# Side-chain swaps in an antibody Fv designed against a tRNA-binding domain

The target is the tRNA-binding domain of the phenylalanine--tRNA ligase beta subunit from Rickettsia bellii.

Target sequence: AADLQKFEVAYIVSTKPHPSADKLKICEVETKNGNLQIVCGASNARAGIKVVLANIGVEIPNGKFKIKESNIRGEKSCGMLCSEEELFLASESEGIIELPEDAVVGEPFT

Starting Fv, with heavy chain (HC) and light chain (LC) each numbered sequentially: VH: QVQLVQSGAEVKKPGASVKVSCKAFGYTFTEHILHWVRQAPGQGLEWVGWIDPEDGDTNYAQKFQGRVTMTRDTSISTAYMELSRLRSDDTAVYYCARIYGSYEFLLIWGQGTMVTVSS VL: DIQMTQSPSSVSASVGDRVTIACRASESINGSVNWYQQRPGKAPQLLIYAGYALLSGVPSRFSGSGSGTDFTLTINSLQPEDFATYYCQQDFSDHLTFGGGTKLEIK

Modelled complex:
């Protein structure tokens, strides 16, 4: 089972289309340590939702890899916004996790 | 757990078409782009294209434009690659492979489908 | 399309050797290089993404480096299980391309 306390509650401040990839969005994400740029391919990624963030160094259970800073189609990405499927919370899921409005940005995901 | 299972080997004559299937298990089929990659015997990997199962959008390598068609049937979580007007140099193992999230590295690969084109 | 030129095409080495494989992109790709290992009769397996990042379970004797157009995969202290074919692949553009491969053979 995944150690969910390694994942952070975060907030999407804004999104914009990726300039060179029609299926991707560039998200400005508020975290406990300031805002990060994260490239996301989920259709439900949008401003105003609270999400589950895998920071750099966090291992993704379903994919069995650690998040590293990378460039995705020429745009820097400093984390990953997780789905239930990726965290073994469901066998299938649609898009990234949307947390309740009372979730506290910057706290561990529980 | 997450797995891509491809249809069996095919033997075709030049000029025919082949349709290879790739069935997805253990994940939401419509949430992830699938790529097709081929490998001729003793040769390297060659990208054929991708399909987005959500809306059926496709992108093909220039070499295959006009001869390849990628489709999917979301009701059975299955993607298809059809290659027409086959020639002997289309003989290859054809793989489907899935990206992970917004990354375009190919983490999950099918077992491959050998397509042999001979007279 | 972005061309990926991989060298050498083959290398013969002994267990314990250090092997370096090069991959050159026809244009700058901001470190958007992935490295795969392929054993005979098997599908490729991802080793490294983003030019340097090892997947979980990949031994630390593997490393990736490079920038701009020039990238390398290094295997320190080669082991018997490392004899396979290796491919670089760029994912900077919509059209993925692979290097020609490097076959690593036991001497």
């Amino acid at each position: 089972a995944a150690d969910l306390q390694k994942f952070e509650v975060a907030y999407i401040v804004s999104t914009k289309p990726h300039p060179s990839a029609d299926k991707l969005k560039i998200c400005e994400v508020e975290t406990k340590n300031g805002n990060l740029q994260i490239v996301c391919g989920a259709s439900n990624a949008r401003a105003g939702i609270k999400v589950v963030l895998a920071n750099i160094g966090v291992e993704i259970p379903n994919g069995k890899f650690k998040i590293k800073e990378s460039n995705i189609r020429g745009e820097k990405s400093c984390g990953m916004l997780c789905s239930e499927e990726e965290l073994f919370l469901a066998s299938e899921s649609e898009g990234i996790i949307e947390l309740p409005e009372d979730a506290v940005v910057g706290e561990p995901f529980t | 757990q997450v797995q891509l299972v491809q249809s069996g080997a095919e033997v075709k004559k030049p000029g025919a078409s082949v349709k290879v299937s790739c069935k997805a298990f253990g994940y939401t089929f419509t949430e992830h782009i699938l790529h097709w990659v081929r490998q001729a015997p003793g040769q390297g990997l060659e990208w054929v294209g991708w399909i987005d199962p959500e809306d059926g959008d496709t992108n093909y390598a220039q070499k295959f434009q006009g001869r390849v068609t990628m489709t999917r049937d979301t009701s059975i979580s299955t993607a298809y690659m059809e290659l027409s007007r086959l020639r002997s140099d289309d003989t290859a193992v054809y793989y489907c492979a899935r990206i992970y999230g917004s990354y375009e590295f190919l983490l999950i690969w099918g077992q491959g489908t050998m397509v042999t084109v001979s007279s | 399309d972005i061309q990926m030129t991989q060298s050498p095409s083959s290398v013969s080495a002994s267990v314990g050797d250090r092997v370096t494989i090069a991959c050159r992109a026809s244009e700058s790709i901001n470190g958007s290089v992935n490295w795969y290992q392929q054993r005979p009769g098997k599908a490729p397996q991802l080793l490294i993404y983003a030019g340097y990042a090892l997947l979980s379970g990949v031994p630390s004797r593997f490393s990736g480096s490079g920038s701009g157009t020039d990238f390398t995969l290094t295997i320190n202290s080669l082991q018997p299980e490392d004899f396979a074919t290796y491919y670089c692949q760029q994912d900077f553009s919509d059209h993925l391309t692979f290097g020609g491969g490097t076959k690593l053979e036991i001497k």

Every structure and every effect on binding described here comes from computation rather than experiment.

1. HC Y27N, in CDR-H1, leaves predicted affinity about the same. The tyrosine only grazes target E85, S91 and E92, and the smaller asparagine still brushes E85 and S91. The ring appears to contribute little at this edge of the site. The starting design remains the parent.

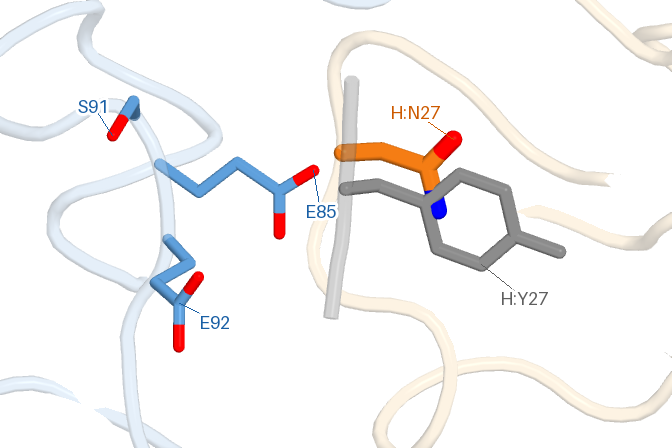
HC Y27N beside target E85, S91 and E92, with the old side chain gray, the new one orange and target residues blue. In every panel, a dashed line is a polar contact in that particular model; a bond that most other predictions lack is treated as absent in the text.

2. HC E104Q, LC S56W and LC S93D together bring a large predicted loss. In CDR-H3, neutral HC Q104 gives up the glutamate's salt bridge to target R73, and LC D93 stays too peripheral to replace it. LC W56 adds packing against target E59 and F65 but loses a hydrogen bond to the target K64 backbone. Either the missing charge or the added bulk could be responsible, and the variant is dropped.

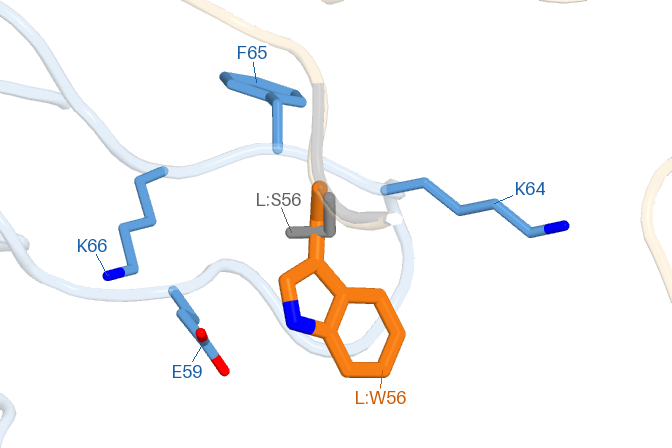
LC S56W with target E59, K64, F65 and K66.

3. A variant with HC E31M, HC G101R, LC N30L and LC F92L ranks level with the parent. HC R101 gains a salt bridge to target E86, and LC L92 shifts contact from target G74 to R73. Meanwhile, HC M31 loses the hydrogen bond to the target G95 backbone, and LC L30 slips away from target N71. These changes may offset one another, and the parent stands.

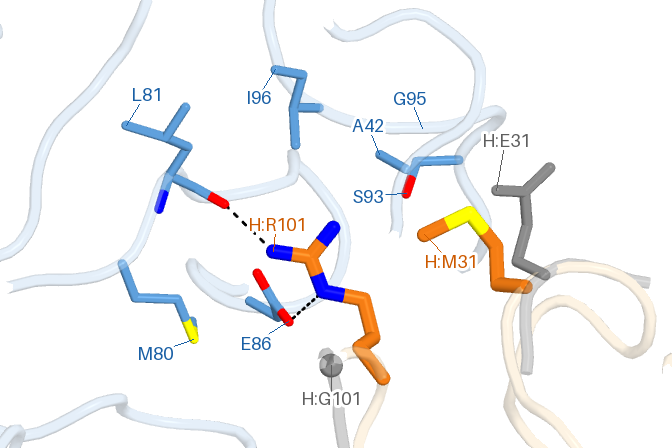
HC E31M and G101R near target L81, E86, S93 and G95.

4. LC S93T, in CDR-L3, makes no appreciable difference to predicted binding and is not kept. Serine and threonine both make only glancing contact with target R73, so the extra methyl group seems to have little to rest against.

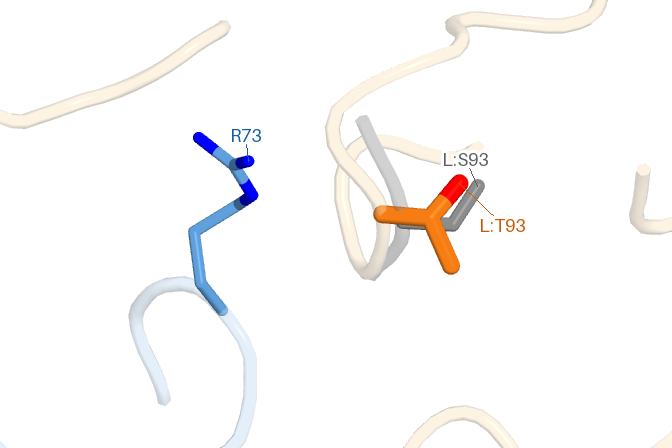
LC S93T next to target R73.

5. With HC W50Q, LC A53W and LC S93E, the Fv is predicted to bind far more weakly. In the parent, HC W50 lies against target K23, LC A53 rests on target K68, and LC S93 skims target R73. The variant cannot be placed reliably on the target, so its contacts are unknown. Removing a ring from one lysine and crowding the other are both plausible causes. No swap is retained.

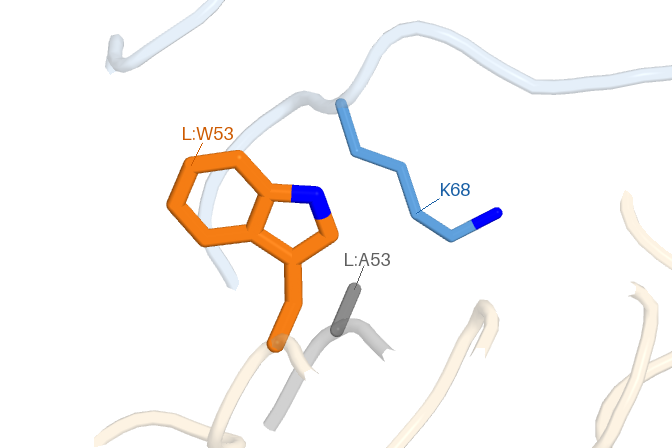
LC A53W alongside target K68.

6. HC D57W, LC Y49F and LC D94N rank far lower as a set. The modelled binding geometry is too uncertain to read, leaving the parent as the only guide. There, HC D57 and LC D94 form salt bridges with target K23 and R73 respectively, while framework residue LC Y49 hydrogen-bonds to the backbone of target K66 and K68. Stripping away those charges and the hydroxyl probably explains the result, in unknown shares. The parent is unchanged.

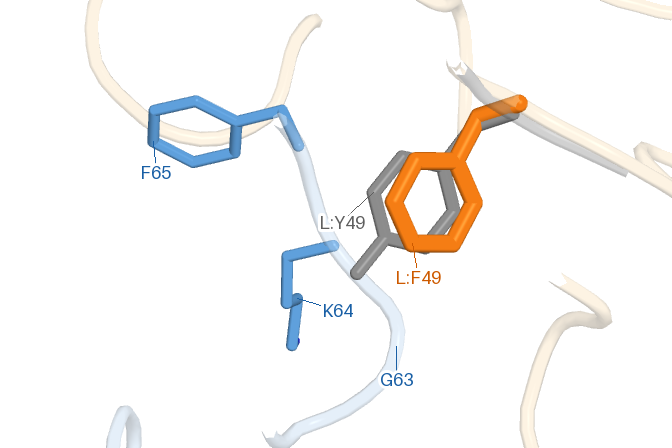
LC Y49F near target G63, K64 and F65, with the old binder superimposed on the new pose.

7. LC Y52D, in CDR-L2, lowers predicted affinity. The tyrosine lies along target K68 and hydrogen-bonds to the target E69 backbone, whereas the aspartate offers only a salt bridge to K68. LC N30 also loses its hold on target N71. In this setting, an ion pair apparently does not repay the lost packing and hydrogen bonds, and the variant is set aside.

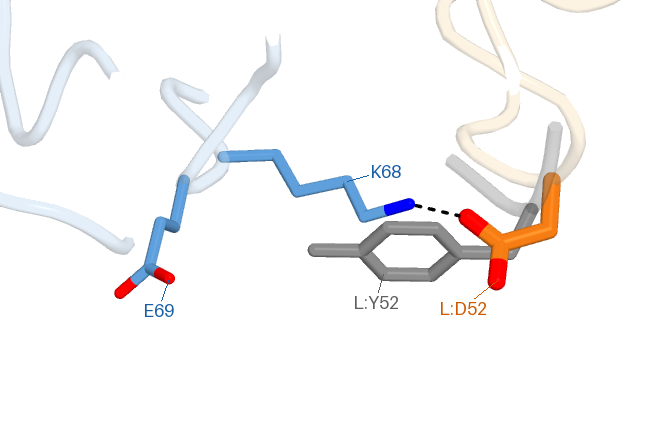
LC Y52D with target K68 and E69.

8. HC Y103M, in CDR-H3, gives a predicted loss. The tyrosine spans target F65 and I72, but methionine keeps only the F65 contact. A broad, rigid ring seems to fill this hydrophobic patch better than a flexible chain, and the parent keeps its tyrosine.

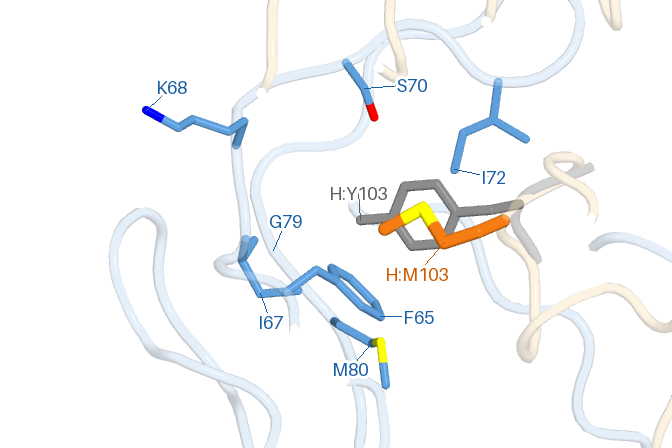
HC Y103M among target F65, I67, I72 and M80.

9. The variant carrying HC Y100F, LC N30L and LC L55M is predicted to bind more tightly. HC F100 preserves the ring's contacts with target I60, G63, F65, M80 and E86 and adds N62. LC L30 keeps its backbone hydrogen bond to target N71 and reaches G74. LC M55, like the leucine, leans on target F65. Better nonpolar fit is a reasonable inference, though this comparison cannot single out a swap. The variant becomes the parent.

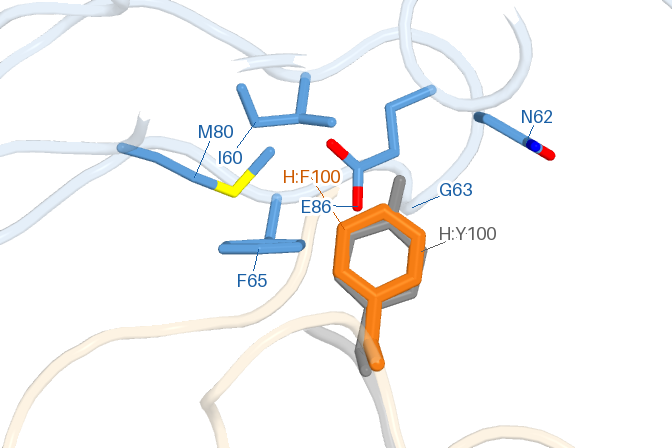
HC Y100F with target I60, N62, G63, F65, M80 and E86.

10. Combining HC G101R, HC Y103F, LC G31D and LC S93T leaves the ranking essentially unchanged. HC R101 forms a salt bridge with target E86, and LC D31 hydrogen-bonds to target N71, where the glycines offered little. HC F103 still covers target F65 and I72, and LC T93 remains peripheral. Hydrogen bonds from HC H32 to target E85 and from LC L30 to target N71 disappear, perhaps cancelling the additions. The parent stays.

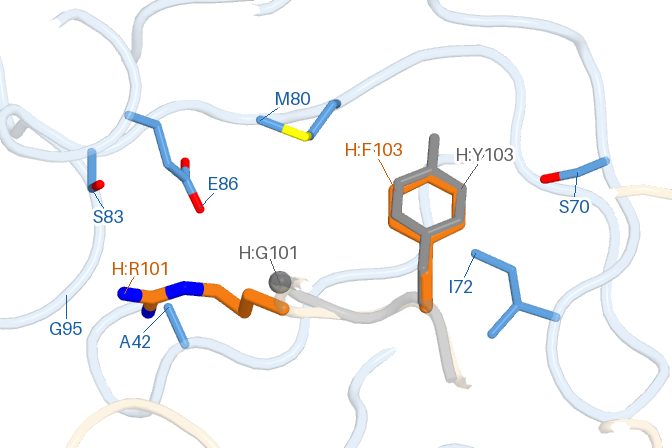
HC Y103F and G101R near target A42, I72, M80, E86 and G95.

11. LC G31D alone, in CDR-L1, brings neither a predicted gain nor a loss. The glycine has no stable partner, while aspartate hydrogen-bonds to both the side chain and backbone of target N71. However, neighboring LC L30 loses its backbone bond to that same residue. This looks like an exchange of hydrogen bonds, and the variant is not adopted.

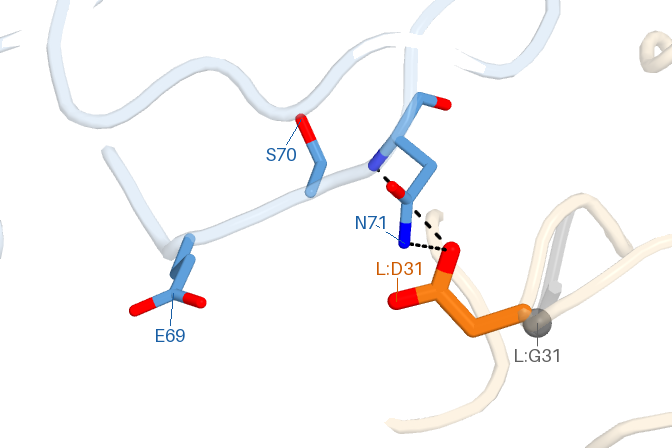
LC G31D beside target E69, S70 and N71.

12. LC M55L, which restores the starting residue in CDR-L2, ranks lower. Both side chains touch target F65, so the direct contacts do not explain the difference, although HC T28 and H32 lose hydrogen bonds to target E85 elsewhere. The reversal suggests that methionine contributes to the predicted gain of variant 9, possibly by conforming better to the ring. LC M55 stays.

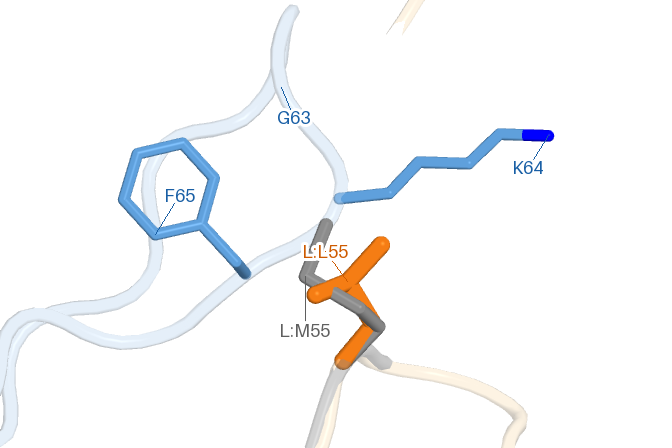
LC M55L with target G63, K64 and F65.

13. With HC G101R, HC Y103F, LC G31D and LC Y52D, predicted affinity is higher. HC R101 pairs with target E86, and HC F103 extends its packing to target M80. LC D31 hydrogen-bonds to target N71 and joins LC D52 in salt bridges to target K68, replacing the tyrosine's packing there. This variant differs from variant 10 only in having LC D52 and retaining LC S93. Since LC Y52D alone is a predicted loss in variant 7, its value seems to depend on its surroundings, plausibly on LC D31. All four swaps pass into the new parent.

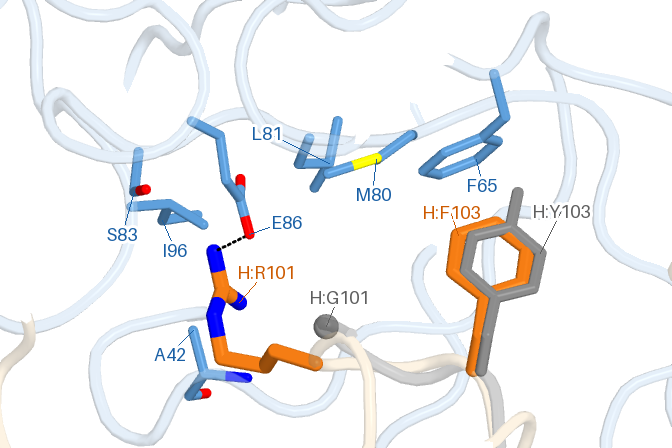
HC Y103F and G101R among target A42, F65, M80 and E86.

14. LC H95P, in CDR-L3, yields a slight predicted gain. Neither residue makes lasting contact with the target. Elsewhere, HC I33 settles against target K23, while LC F92 and D94 lose some contact with target R73. Proline may help by restricting the loop's shape, but the contacts offer no clear explanation. The swap is carried forward.

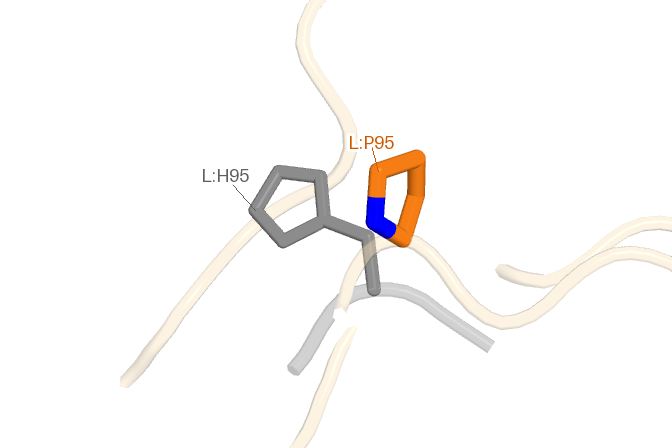
LC H95P, with no target residue near enough to show.

15. HC F100Y is predicted to bind about as tightly as the parent. The restored hydroxyl hydrogen-bonds to target N62, and the ring keeps the same neighbors. The ring therefore seems to be what matters, which also casts doubt on HC Y100F as a source of the predicted gain in variant 9. Phenylalanine is retained.

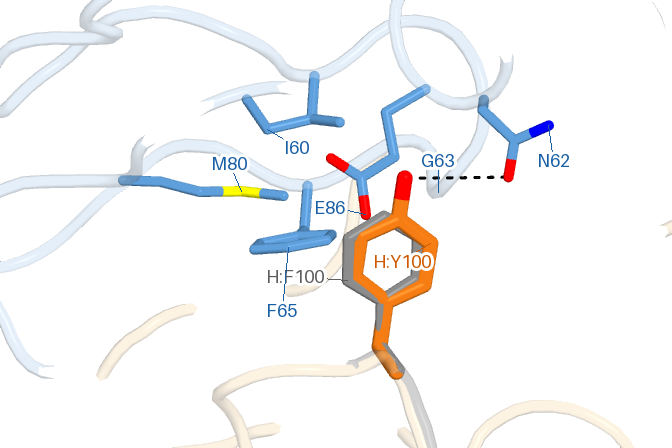
HC F100Y beside target I60, N62, G63, F65, M80 and E86.

16. HC E31L, HC D55K and LC S93Y produce a slight predicted loss. HC L31 gives up packing with target E94 and the hydrogen bond to the target G95 backbone. HC K55 removes a salt bridge to target K23, and LC Y93 merely skirts target R73. The penalty may be small because HC D52 and D57 still pair with that lysine. The parent is kept.

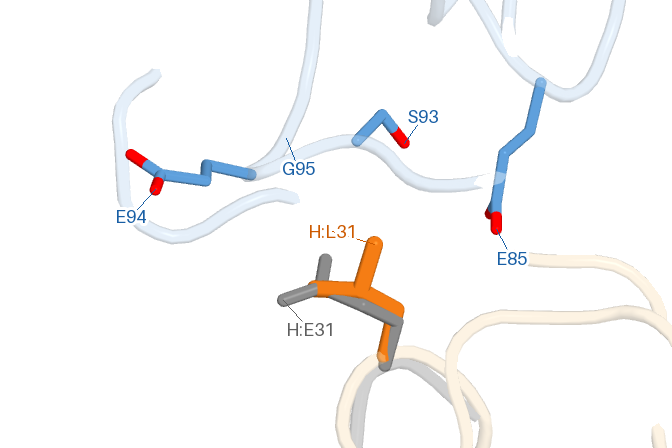
HC E31L near target E85, S93, E94 and G95.

17. LC F92D, in CDR-L3, ranks about even with the parent. The phenylalanine rests on target G74, while the aspartate only brushes target R73 and G74 and forms no salt bridge. The ring seems dispensable, and simply placing an acid near an arginine brings no predicted benefit. The swap is not taken up.

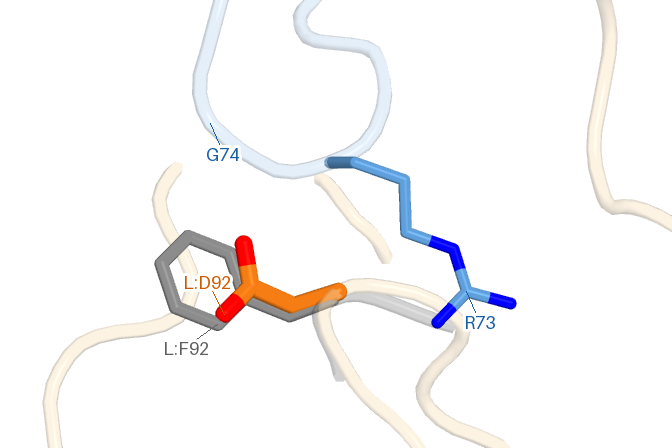
LC F92D with target R73 and G74.

The best design overall is variant 14, which ranks far higher than the start. It carries HC Y100F, G101R and Y103F, together with LC N30L, G31D, Y52D, L55M and H95P.

Final sequence: VH: QVQLVQSGAEVKKPGASVKVSCKAFGYTFTEHILHWVRQAPGQGLEWVGWIDPEDGDTNYAQKFQGRVTMTRDTSISTAYMELSRLRSDDTAVYYCARIFRSFEFLLIWGQGTMVTVSS VL: DIQMTQSPSSVSASVGDRVTIACRASESILDSVNWYQQRPGKAPQLLIYAGDALMSGVPSRFSGSGSGTDFTLTINSLQPEDFATYYCQQDFSDPLTFGGGTKLEIK

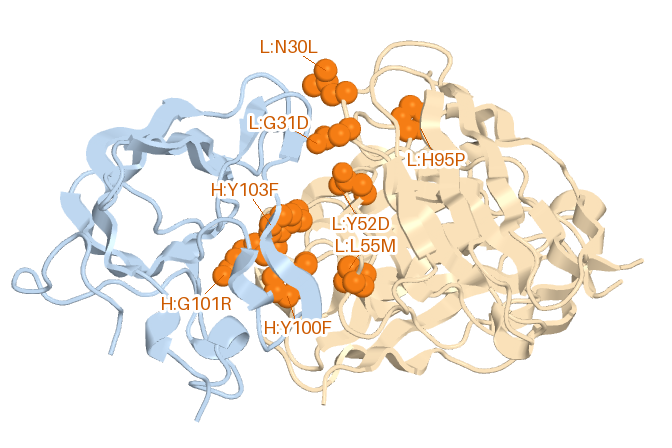
The whole final complex, with the target pale blue, the binder pale orange and side chains that differ from the start as orange spheres.

The predictions favor a binder that covers the hydrophobic patch around target F65, I60, I72 and M80 with aromatic rings at HC 100, 103 and 105. Phenylalanine and tyrosine both serve at HC 100 and appear acceptable at HC 103. On the same patch, methionine is preferred to leucine at LC 55.

Around this center, the favored design answers each main target charge. HC D52, D55 and D57 surround target K23 beside HC W50, while HC E104 and LC D94 pair with target R73. LC D31 and D52 share target K68, and HC R101 meets target E86, although these show a predicted gain only as a group with HC F103. LC Y49, LC S56 and HC E31 supply hydrogen bonds to the target backbone, and proline at LC 95 adds a slight, apparently indirect advantage.

The predictions argue against methionine at HC 103 and against aspartate at LC 52 without its accompanying swaps. On evidence from combined swaps only, they also disfavor removing the acids facing target K23 or R73, losing the HC W50 ring or the LC Y49 hydroxyl, and placing tryptophan at LC 53 or 56. The rim positions HC 27, LC 92 and LC 93 tolerate the single swaps tried but offer no predicted gain.